# Residue Swaps in a Nanobody Against a CENP-V/GFA Domain-Containing Protein

The target is a CENP-V/GFA domain-containing protein from Pseudomonadota.

Target sequence, numbered sequentially: MSTTNEYRGRCLCGAVSLTVKADNHDVGACHCNMCQTWGGGPLLALESVKEVKIDGEGEVTVFQSSDWAERGFCRQCGTHLFYRLRDGNHYAVPVGLVDRGEPWNFTAQIFIDEKPAFYDFANQTKNMTGQEVFEAFTGKA

Starting nanobody, also numbered sequentially along the chain: QVQLQESGGGLVQAGGSLRLSCAVSGINLKYWDMYWYRQAPGKQRELVAIIKDDGSTEYADSAKGRFTISRDNTKNTVYLQMDNLKPEDTAVYYCNARLFSFSYWGQGTQVTVSS

In silico complex, binder last:
């Protein structure tokens, strides 16, 4: 049986709190143009989140950022809370939003072909272009 | 829907061979690390072999020299060739696909090695 870890976080103003359940401590970076525009840099997130419980849901604005995805933020303070697929089965939660003392493991970078040239991470990670990401999750049916 | 379906298990005499297959759909195996695990009755699931997306392999001590993991990306299938089987190899064998924090499991295939 898989071990599920529970993490807690809240937005800057405290109006929204999250309880996040995830299977591991792995963190990935997304460098895509949309993530850069949304947060001013790459999105560093927990990606295999099983469950997100939100207290203060009335204070969350959800923006449909693509045909398949939505981005949530606190309407009061602007804190970015999540990226999620519209099918409801996948969340990416900014790692800085939750328990900072956890032994996070930086394992992956995606949309590396869209990363600005002015920064690089020193970590050894699995790097994939945007096209490779789409191919990885597209079946050979 | 991602599906992993193991096959090739069965009953074999000690010293014999079996080839397990894991047919994968819903993802492009080319980008995924693939694992074989096994679980004997009353024991914890244990790692048997890994084949990474770059083709490199790793084996548990119990499998080295006897088992060979391989992949055929054109068939979206991973294999476990098991030679010189011993009664202690009796277990349900599972394949597992991993990319980033995503993990998908098959239902397992029974391998029974008789003396």
């Amino acid at each position: 049986m898989s071990t599920t870890n529970e993490y807690r976080g809240r937005c800057l103003c405290g109006a929204v709190s999250l309880t996040v359940k995830a299977d591991n401590h792995d963190v990935g970076a997304c460098h895509c143009n949309m993530c850069q525009t949304w947060g001013g840099g790459p999105l560093l997130a927990l990606e295999s989140v099983k469950e997100v419980k939100i207290d203060g849901e009335g204070e969350v604005t959800v923006f449909q950022s693509s045909d398949w995805a939505e981005r949530g933020f606190c309407r009061q303070c602007g804190t970015h809370l999540f990226y999620r697929l519209r099918d409801g089965n996948h969340y990416a939660v900014p790692v800085g939003l939750v328990d900072r003392g956890e032994p996070w493991n930086f394992t992956a970078q995606i949309f590396i072909d869209e990363k600005p040239a002015f920064y690089d991470f020193a970590n050894q990670t699995k790097n994939m272009t945007g096209q490779e990401v789409f191919e990885a999750f597209t079946g050979k049916a | 829907q991602v599906q992993l379906q193991e096959s090739g298990g069965g009953l074999v005499q000690a010293g014999g061979s079996l080839r397990l297959s894991c047919a994968v759909s819903g993802i492009n195996l080319k980008y995924w690390d693939m694992y074989w695990y096994r679980q004997a009755p009353g024991k914890q699931r244990e790692l048997v072999a890994i084949i990474k997306d770059d083709g490199s392999t790793e084996y548990a001590d119990s499998a080295k020299g006897r088992f060979t993991i391989s992949r055929d990306n054109t068939k979206n299938t991973v294999y476990l060739q098991m030679d010189n089987l011993k009664p202690e190899d009796t277990a349900v064998y599972y394949c597992n696909a991993r990319l980033f924090s995503f993990s998908y499991w098959g239902q397992g295939t029974q391998v029974t090695v008789s003396s």

The structures described here are computed models, and whether each swap helps or harms binding is likewise a computed prediction that no experiment has tested.

## W32T

The first mutant changes W32, in CDR1 of the binder. In the parent sequence, here the starting nanobody, its side chain hydrogen-bonds to the backbone of target A136 and rests against target F137.

Were the binder to take on W32T, the predicted result would be a loss of binding, so W32 stays. T32 has no steady contact with the target, and the binder settles in a shifted position. I27 and L99 pick up contacts with F137 and A136, and N28 one with G139. Threonine is probably too small to replace the broad aromatic surface of tryptophan.

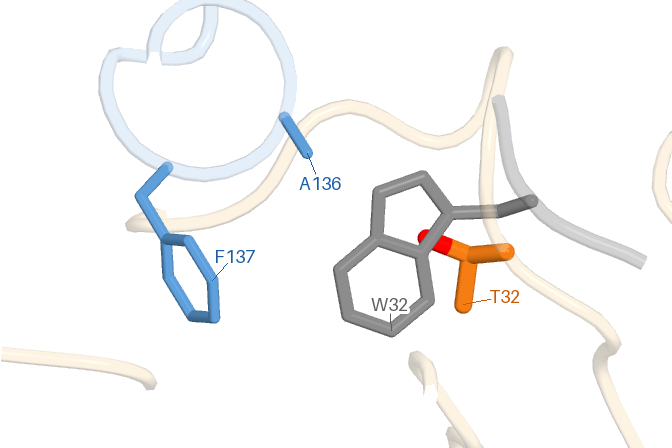
W32T beside target residues A136 and F137, with the old side chain in gray, the new one in orange and the target in blue. Throughout, dashed lines are the polar contacts of just the one model drawn; some don't hold up in repeat predictions, and the text doesn't count them.

## N28T

N28, also in CDR1, lies along the target's 132–138 helix. It forms backbone-to-backbone hydrogen bonds with A136 and T138 and touches A136.

N28T is predicted to improve binding, and it is carried forward into the parent sequence. T28 keeps the backbone pairing with A136, gives up the one with T138, and gains a side-chain hydrogen bond to the backbone of E135. In CDR3, F100 now meets F137 and S101 meets S48. Threonine's small side chain, part polar and part nonpolar, may suit this stretch of helix, though no other variant at this position tests the idea.

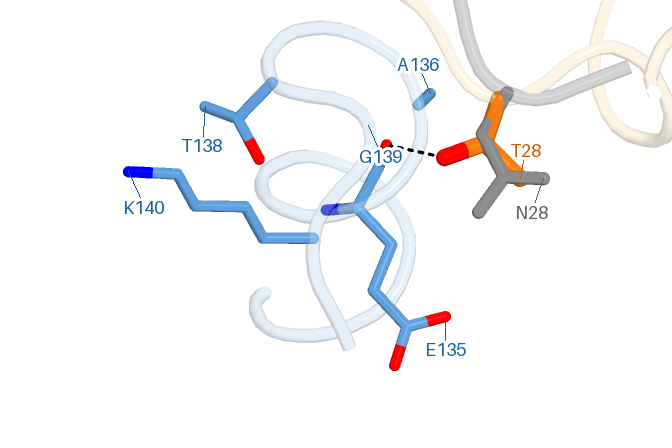
N28T beside target residues E135, A136, T138, G139 and K140.

## S101F

S101 is in CDR3. It pairs backbone to backbone with target E47 and touches S48.

With S101F, the binder is predicted to hold the target more firmly, and the parent sequence now carries F101. The new side chain reaches E47, Y83, L85, H90, Y91 and A92, while the binder as a whole shifts. V2 gains F137, G26 pairs with the backbone of T138, and T28 touches A136; L99 and F100 let go of F137, and F102 lets go of H90. The likely gain is a large aromatic ring covering a surface rich in nonpolar and aromatic groups, which serine was too small to cover.

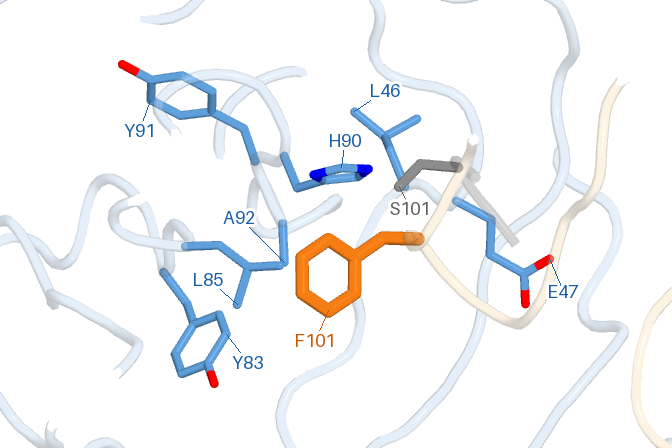
S101F beside target residues L46, E47, Y83, L85, H90, Y91 and A92.

## Y104G

Y104, near the end of CDR3, lies against target H90 and F137.

What Y104G produces, where the target is concerned, is weaker predicted binding, and Y104 is kept. G104 makes no steady contact. L99 gains F137, but V2 loses it, G26 loses its pairing with T138, and F100 loses C30. Glycine has no side chain to offer the two aromatic target residues, which probably accounts for much of the loss.

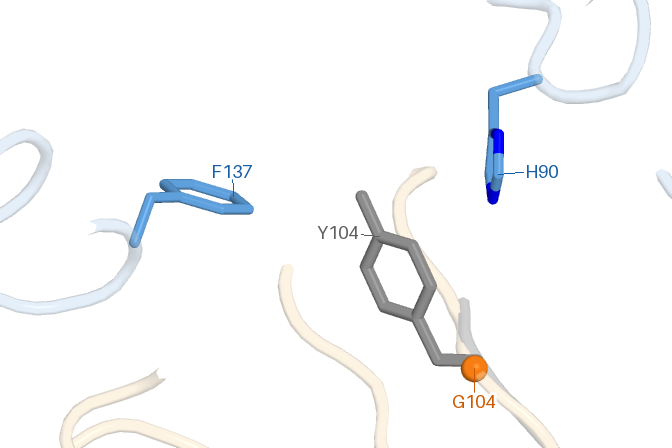
Y104G beside target residues H90 and F137.

## Y31K

Y31, in CDR1, hydrogen-bonds through its backbone to K126. Its side chain touches M128, E132, E135 and A136 and also hydrogen-bonds to E135.

There is reason to expect, from the prediction, that Y31K makes binding to the target weaker, so the parent sequence is unchanged. K31 keeps the backbone bond to K126 and the contact with A136, but the others disappear. A positive charge near two glutamates might look attractive, yet the model shows no contact between K31 and either one. The loss of tyrosine's aromatic surface is the likelier explanation.

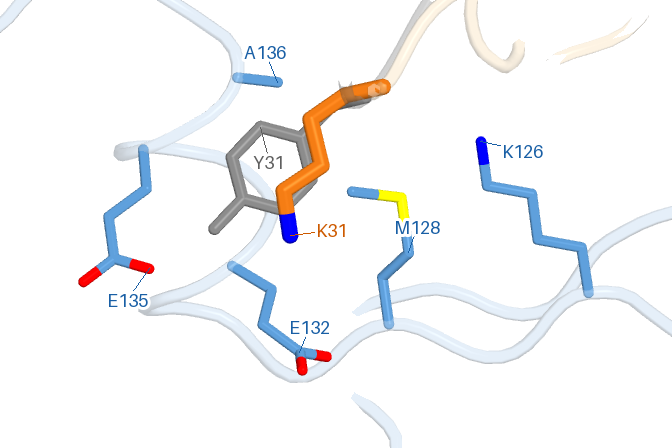
Y31K beside target residues K126, M128, E132, E135 and A136.

## F102A

F102, in CDR3, touches L85 and F137 in the parent sequence.

F102A may render the binder, relative to the parent sequence, less potent at binding the target, according to the prediction; F102 remains. A102 still reaches F137 but not L85. L99 gains F137, while V2 loses it, G26 loses T138 and T28 loses A136. Alanine's small side chain probably leaves nonpolar surface uncovered.

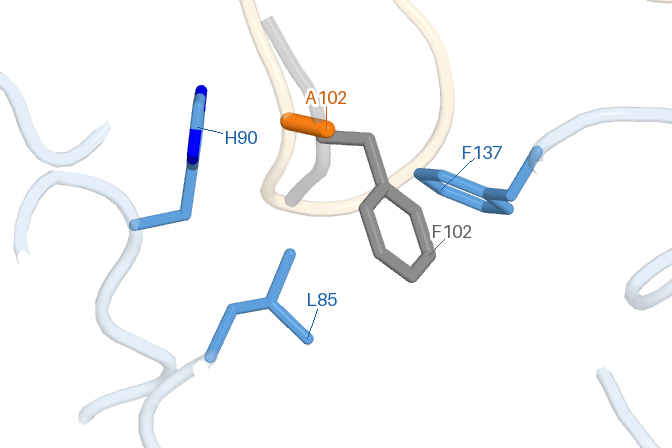
F102A beside target residues L85, H90 and F137.

## S103G

S103, in CDR3, hydrogen-bonds to target H90 through its backbone, and its side chain has no listed contact.

Were the binder to take on S103G, the predicted result would be no change in binding, and the parent sequence keeps S103. G103 makes the same backbone bond to H90. Since that bond does not depend on the side chain, removing the serine hydroxyl plausibly costs little.

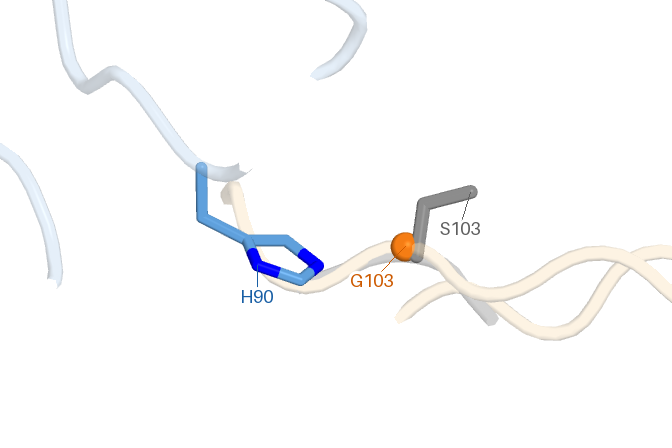
S103G beside target residue H90.

## F101N

This mutant returns to position 101, where F101 touches E47, Y83, L85, H90, Y91 and A92.

F101N is predicted to weaken binding, so F101 stays. N101 pairs backbone to backbone with E47, touches S48, and hydrogen-bonds through its side chain to the backbone of V49. The binder shifts again: L99 and F100 regain F137 and F102 regains H90, while V2, G26 and T28 lose F137, T138 and A136 respectively. The new polar bonds apparently do not make up for the lost aromatic coverage.

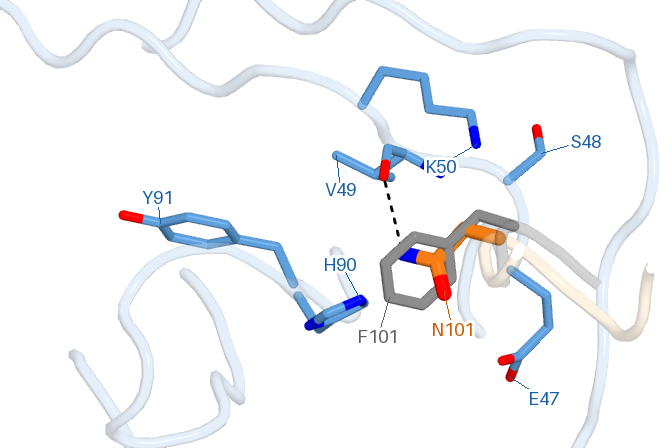
F101N beside target residues E47, S48, V49, K50, H90 and Y91, with the old binder laid onto the new pose.

## F102W

Position 102 is changed again, this time to a larger aromatic residue. F102 touches L85 and F137.

With F102W, the binder is predicted to hold the target more firmly, and W102 enters the parent sequence. It touches H90, I110, V133 and F137, giving up L85. Elsewhere, T28 gains contacts with K140 and A141 and a side-chain hydrogen bond to the backbone of K140, while G26 loses its pairing with T138. Tryptophan's greater size probably lets it cover more of this mostly nonpolar patch, in keeping with the weaker prediction for alanine.

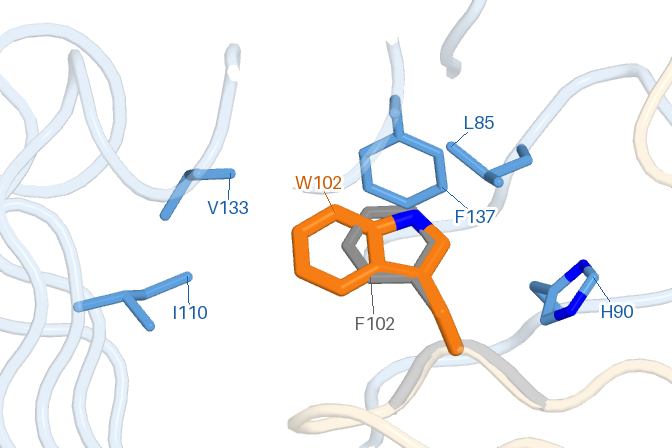
F102W beside target residues L85, H90, I110, V133 and F137.

## Y104D

Y104 still lies against H90 and F137; here it becomes a small, acidic residue.

What Y104D produces, where the target is concerned, is weaker predicted binding, and Y104 is retained. D104 hydrogen-bonds to H90 but no longer touches F137. G26 recovers its pairing with T138, and T28 loses K140 and A141. As with glycine, the missing aromatic ring is the probable cause; one polar bond to H90 seems not to replace it.

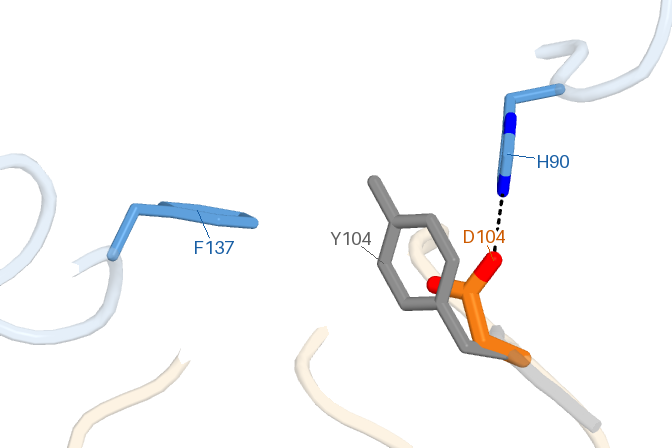
Y104D beside target residues H90 and F137.

## Y31Q

Y31 has the same contacts as before: a backbone bond to K126, and side-chain contacts with M128, E132, E135 and A136, including the hydrogen bond to E135.

There is reason to expect, again from the prediction, that Y31Q makes binding to the target weaker, so Y31 stays. Q31 keeps only the K126 bond and the A136 contact, just as lysine did, and T28 loses its contacts with K140 and A141. A neutral polar side chain fares no better than a charged one, which again points to the aromatic ring.

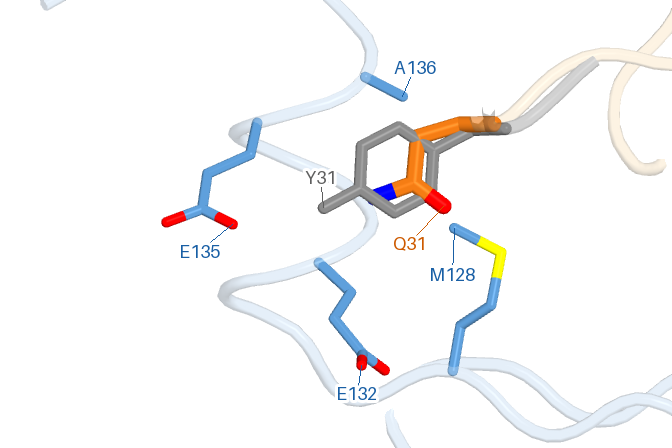
Y31Q beside target residues M128, E132, E135 and A136.

## F101L

F101 spans E47, Y83, L85, H90, Y91 and A92. Leucine is also nonpolar, but smaller and not aromatic.

F101L may render the binder, relative to the parent sequence, less potent at binding the target, by the same kind of prediction; F101 is kept. L101 holds on to Y83, L85 and H90 but loses E47, Y91 and A92, and T28 loses K140 and A141. Nonpolar character alone seems insufficient here, probably because leucine covers less surface.

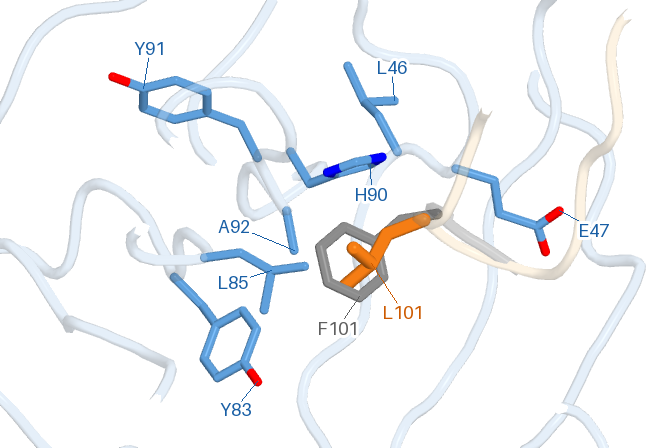
F101L beside target residues L46, E47, Y83, L85, H90, Y91 and A92.

## I27V

I27, in CDR1, has only slight contact with A136, F137 and G139.

Were the binder to take on I27V, the predicted result would be no change in binding, and I27 stays. V27 grazes the same residues plus K140. T28 loses its contacts with K140 and A141 and its bond to the K140 backbone, yet the prediction does not move. Valine is nonpolar and nearly as large as isoleucine, so a small effect is unsurprising.

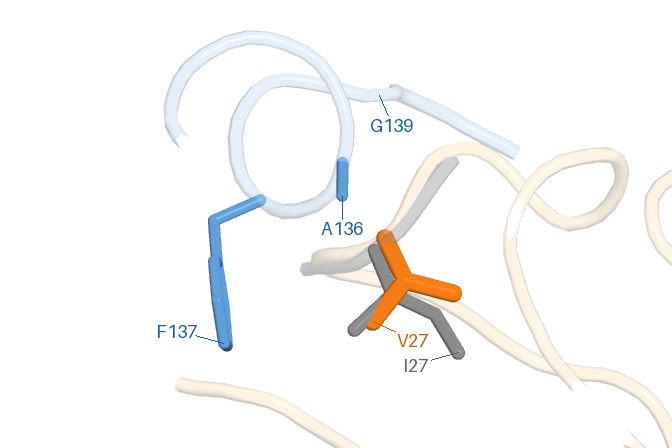
I27V beside target residues A136, F137 and G139.

## D53W

D53, in CDR2, forms a salt bridge with target K126 and rests against it.

D53W is predicted to have no effect on binding, so the parent sequence keeps D53. W53 still lies against K126, but the salt bridge is gone, as are T28's contacts with K140 and A141. Contact with the large tryptophan may offset the lost charge pairing, though the contacts alone do not settle it.

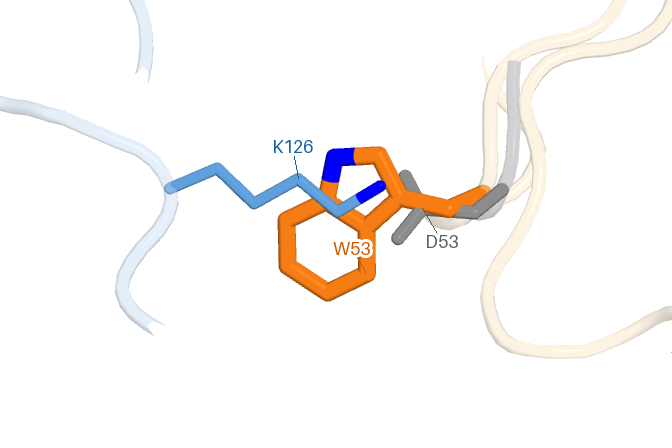
D53W beside target residue K126.

## G26L

G26, in CDR1, lies lightly against A136, F137, T138 and G139.

With G26L, the binder is predicted to hold the target just as firmly, and G26 is retained. L26 grazes F137, T138 and G139. The added nonpolar side chain finds no substantial new contact, which fits the unchanged prediction.

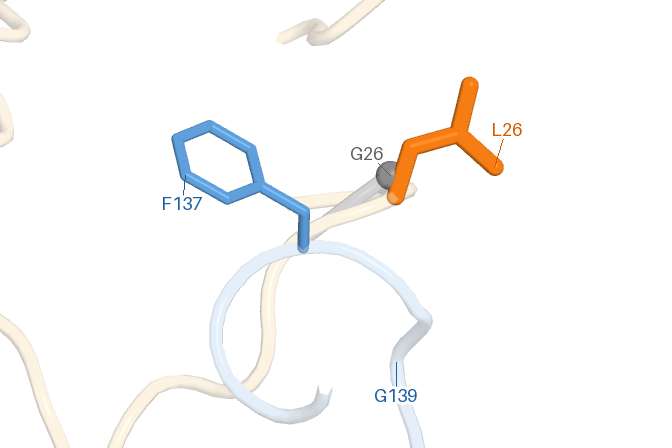
G26L beside target residues F137 and G139.

## The final design

The overall best is the parent sequence carrying N28T, S101F and F102W, predicted to bind far better than the starting nanobody: QVQLQESGGGLVQAGGSLRLSCAVSGITLKYWDMYWYRQAPGKQRELVAIIKDDGSTEYADSAKGRFTISRDNTKNTVYLQMDNLKPEDTAVYYCNARLFFWSYWGQGTQVTVSS

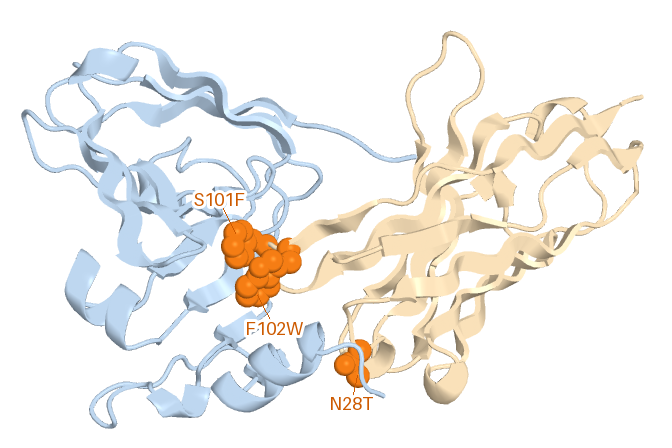
The whole final complex, with the target in pale blue, the binder in pale orange and the side chains that differ from the start as orange spheres.

## What this target wants from a binder

The predictions favor a binder that lays aromatic side chains from CDR1 and CDR3 over the target's 132–138 helix and the strand residues near H90. Position 101 favors phenylalanine: serine, asparagine and leucine all rank lower. Position 102 rewards size, with tryptophan ahead of phenylalanine and phenylalanine ahead of alanine. Tyrosine is favored at 104 over glycine or aspartate, and at 31 over lysine or glutamine. Tryptophan is favored at 32, though only threonine was tried against it.

At 28, threonine is preferred to asparagine. Its bonds to the helix backbone are a plausible reason, but its contacts with K140 and A141 come and go without a consistent effect.

Other positions look tolerant: G26, I27 and S103 accept the single swap tried at each, and D53 can lose its salt bridge to K126 without a predicted penalty. F100, which touches G28, A29, A108 and I110 in the final model, and R98, which forms a salt bridge with D23, were never varied, so their importance remains open.

What the predictions advise against is replacing the aromatic residues at 31, 32, 101, 102 or 104 with small or polar ones. At 101 and 104, a new polar bond did not rescue the prediction once the ring was gone.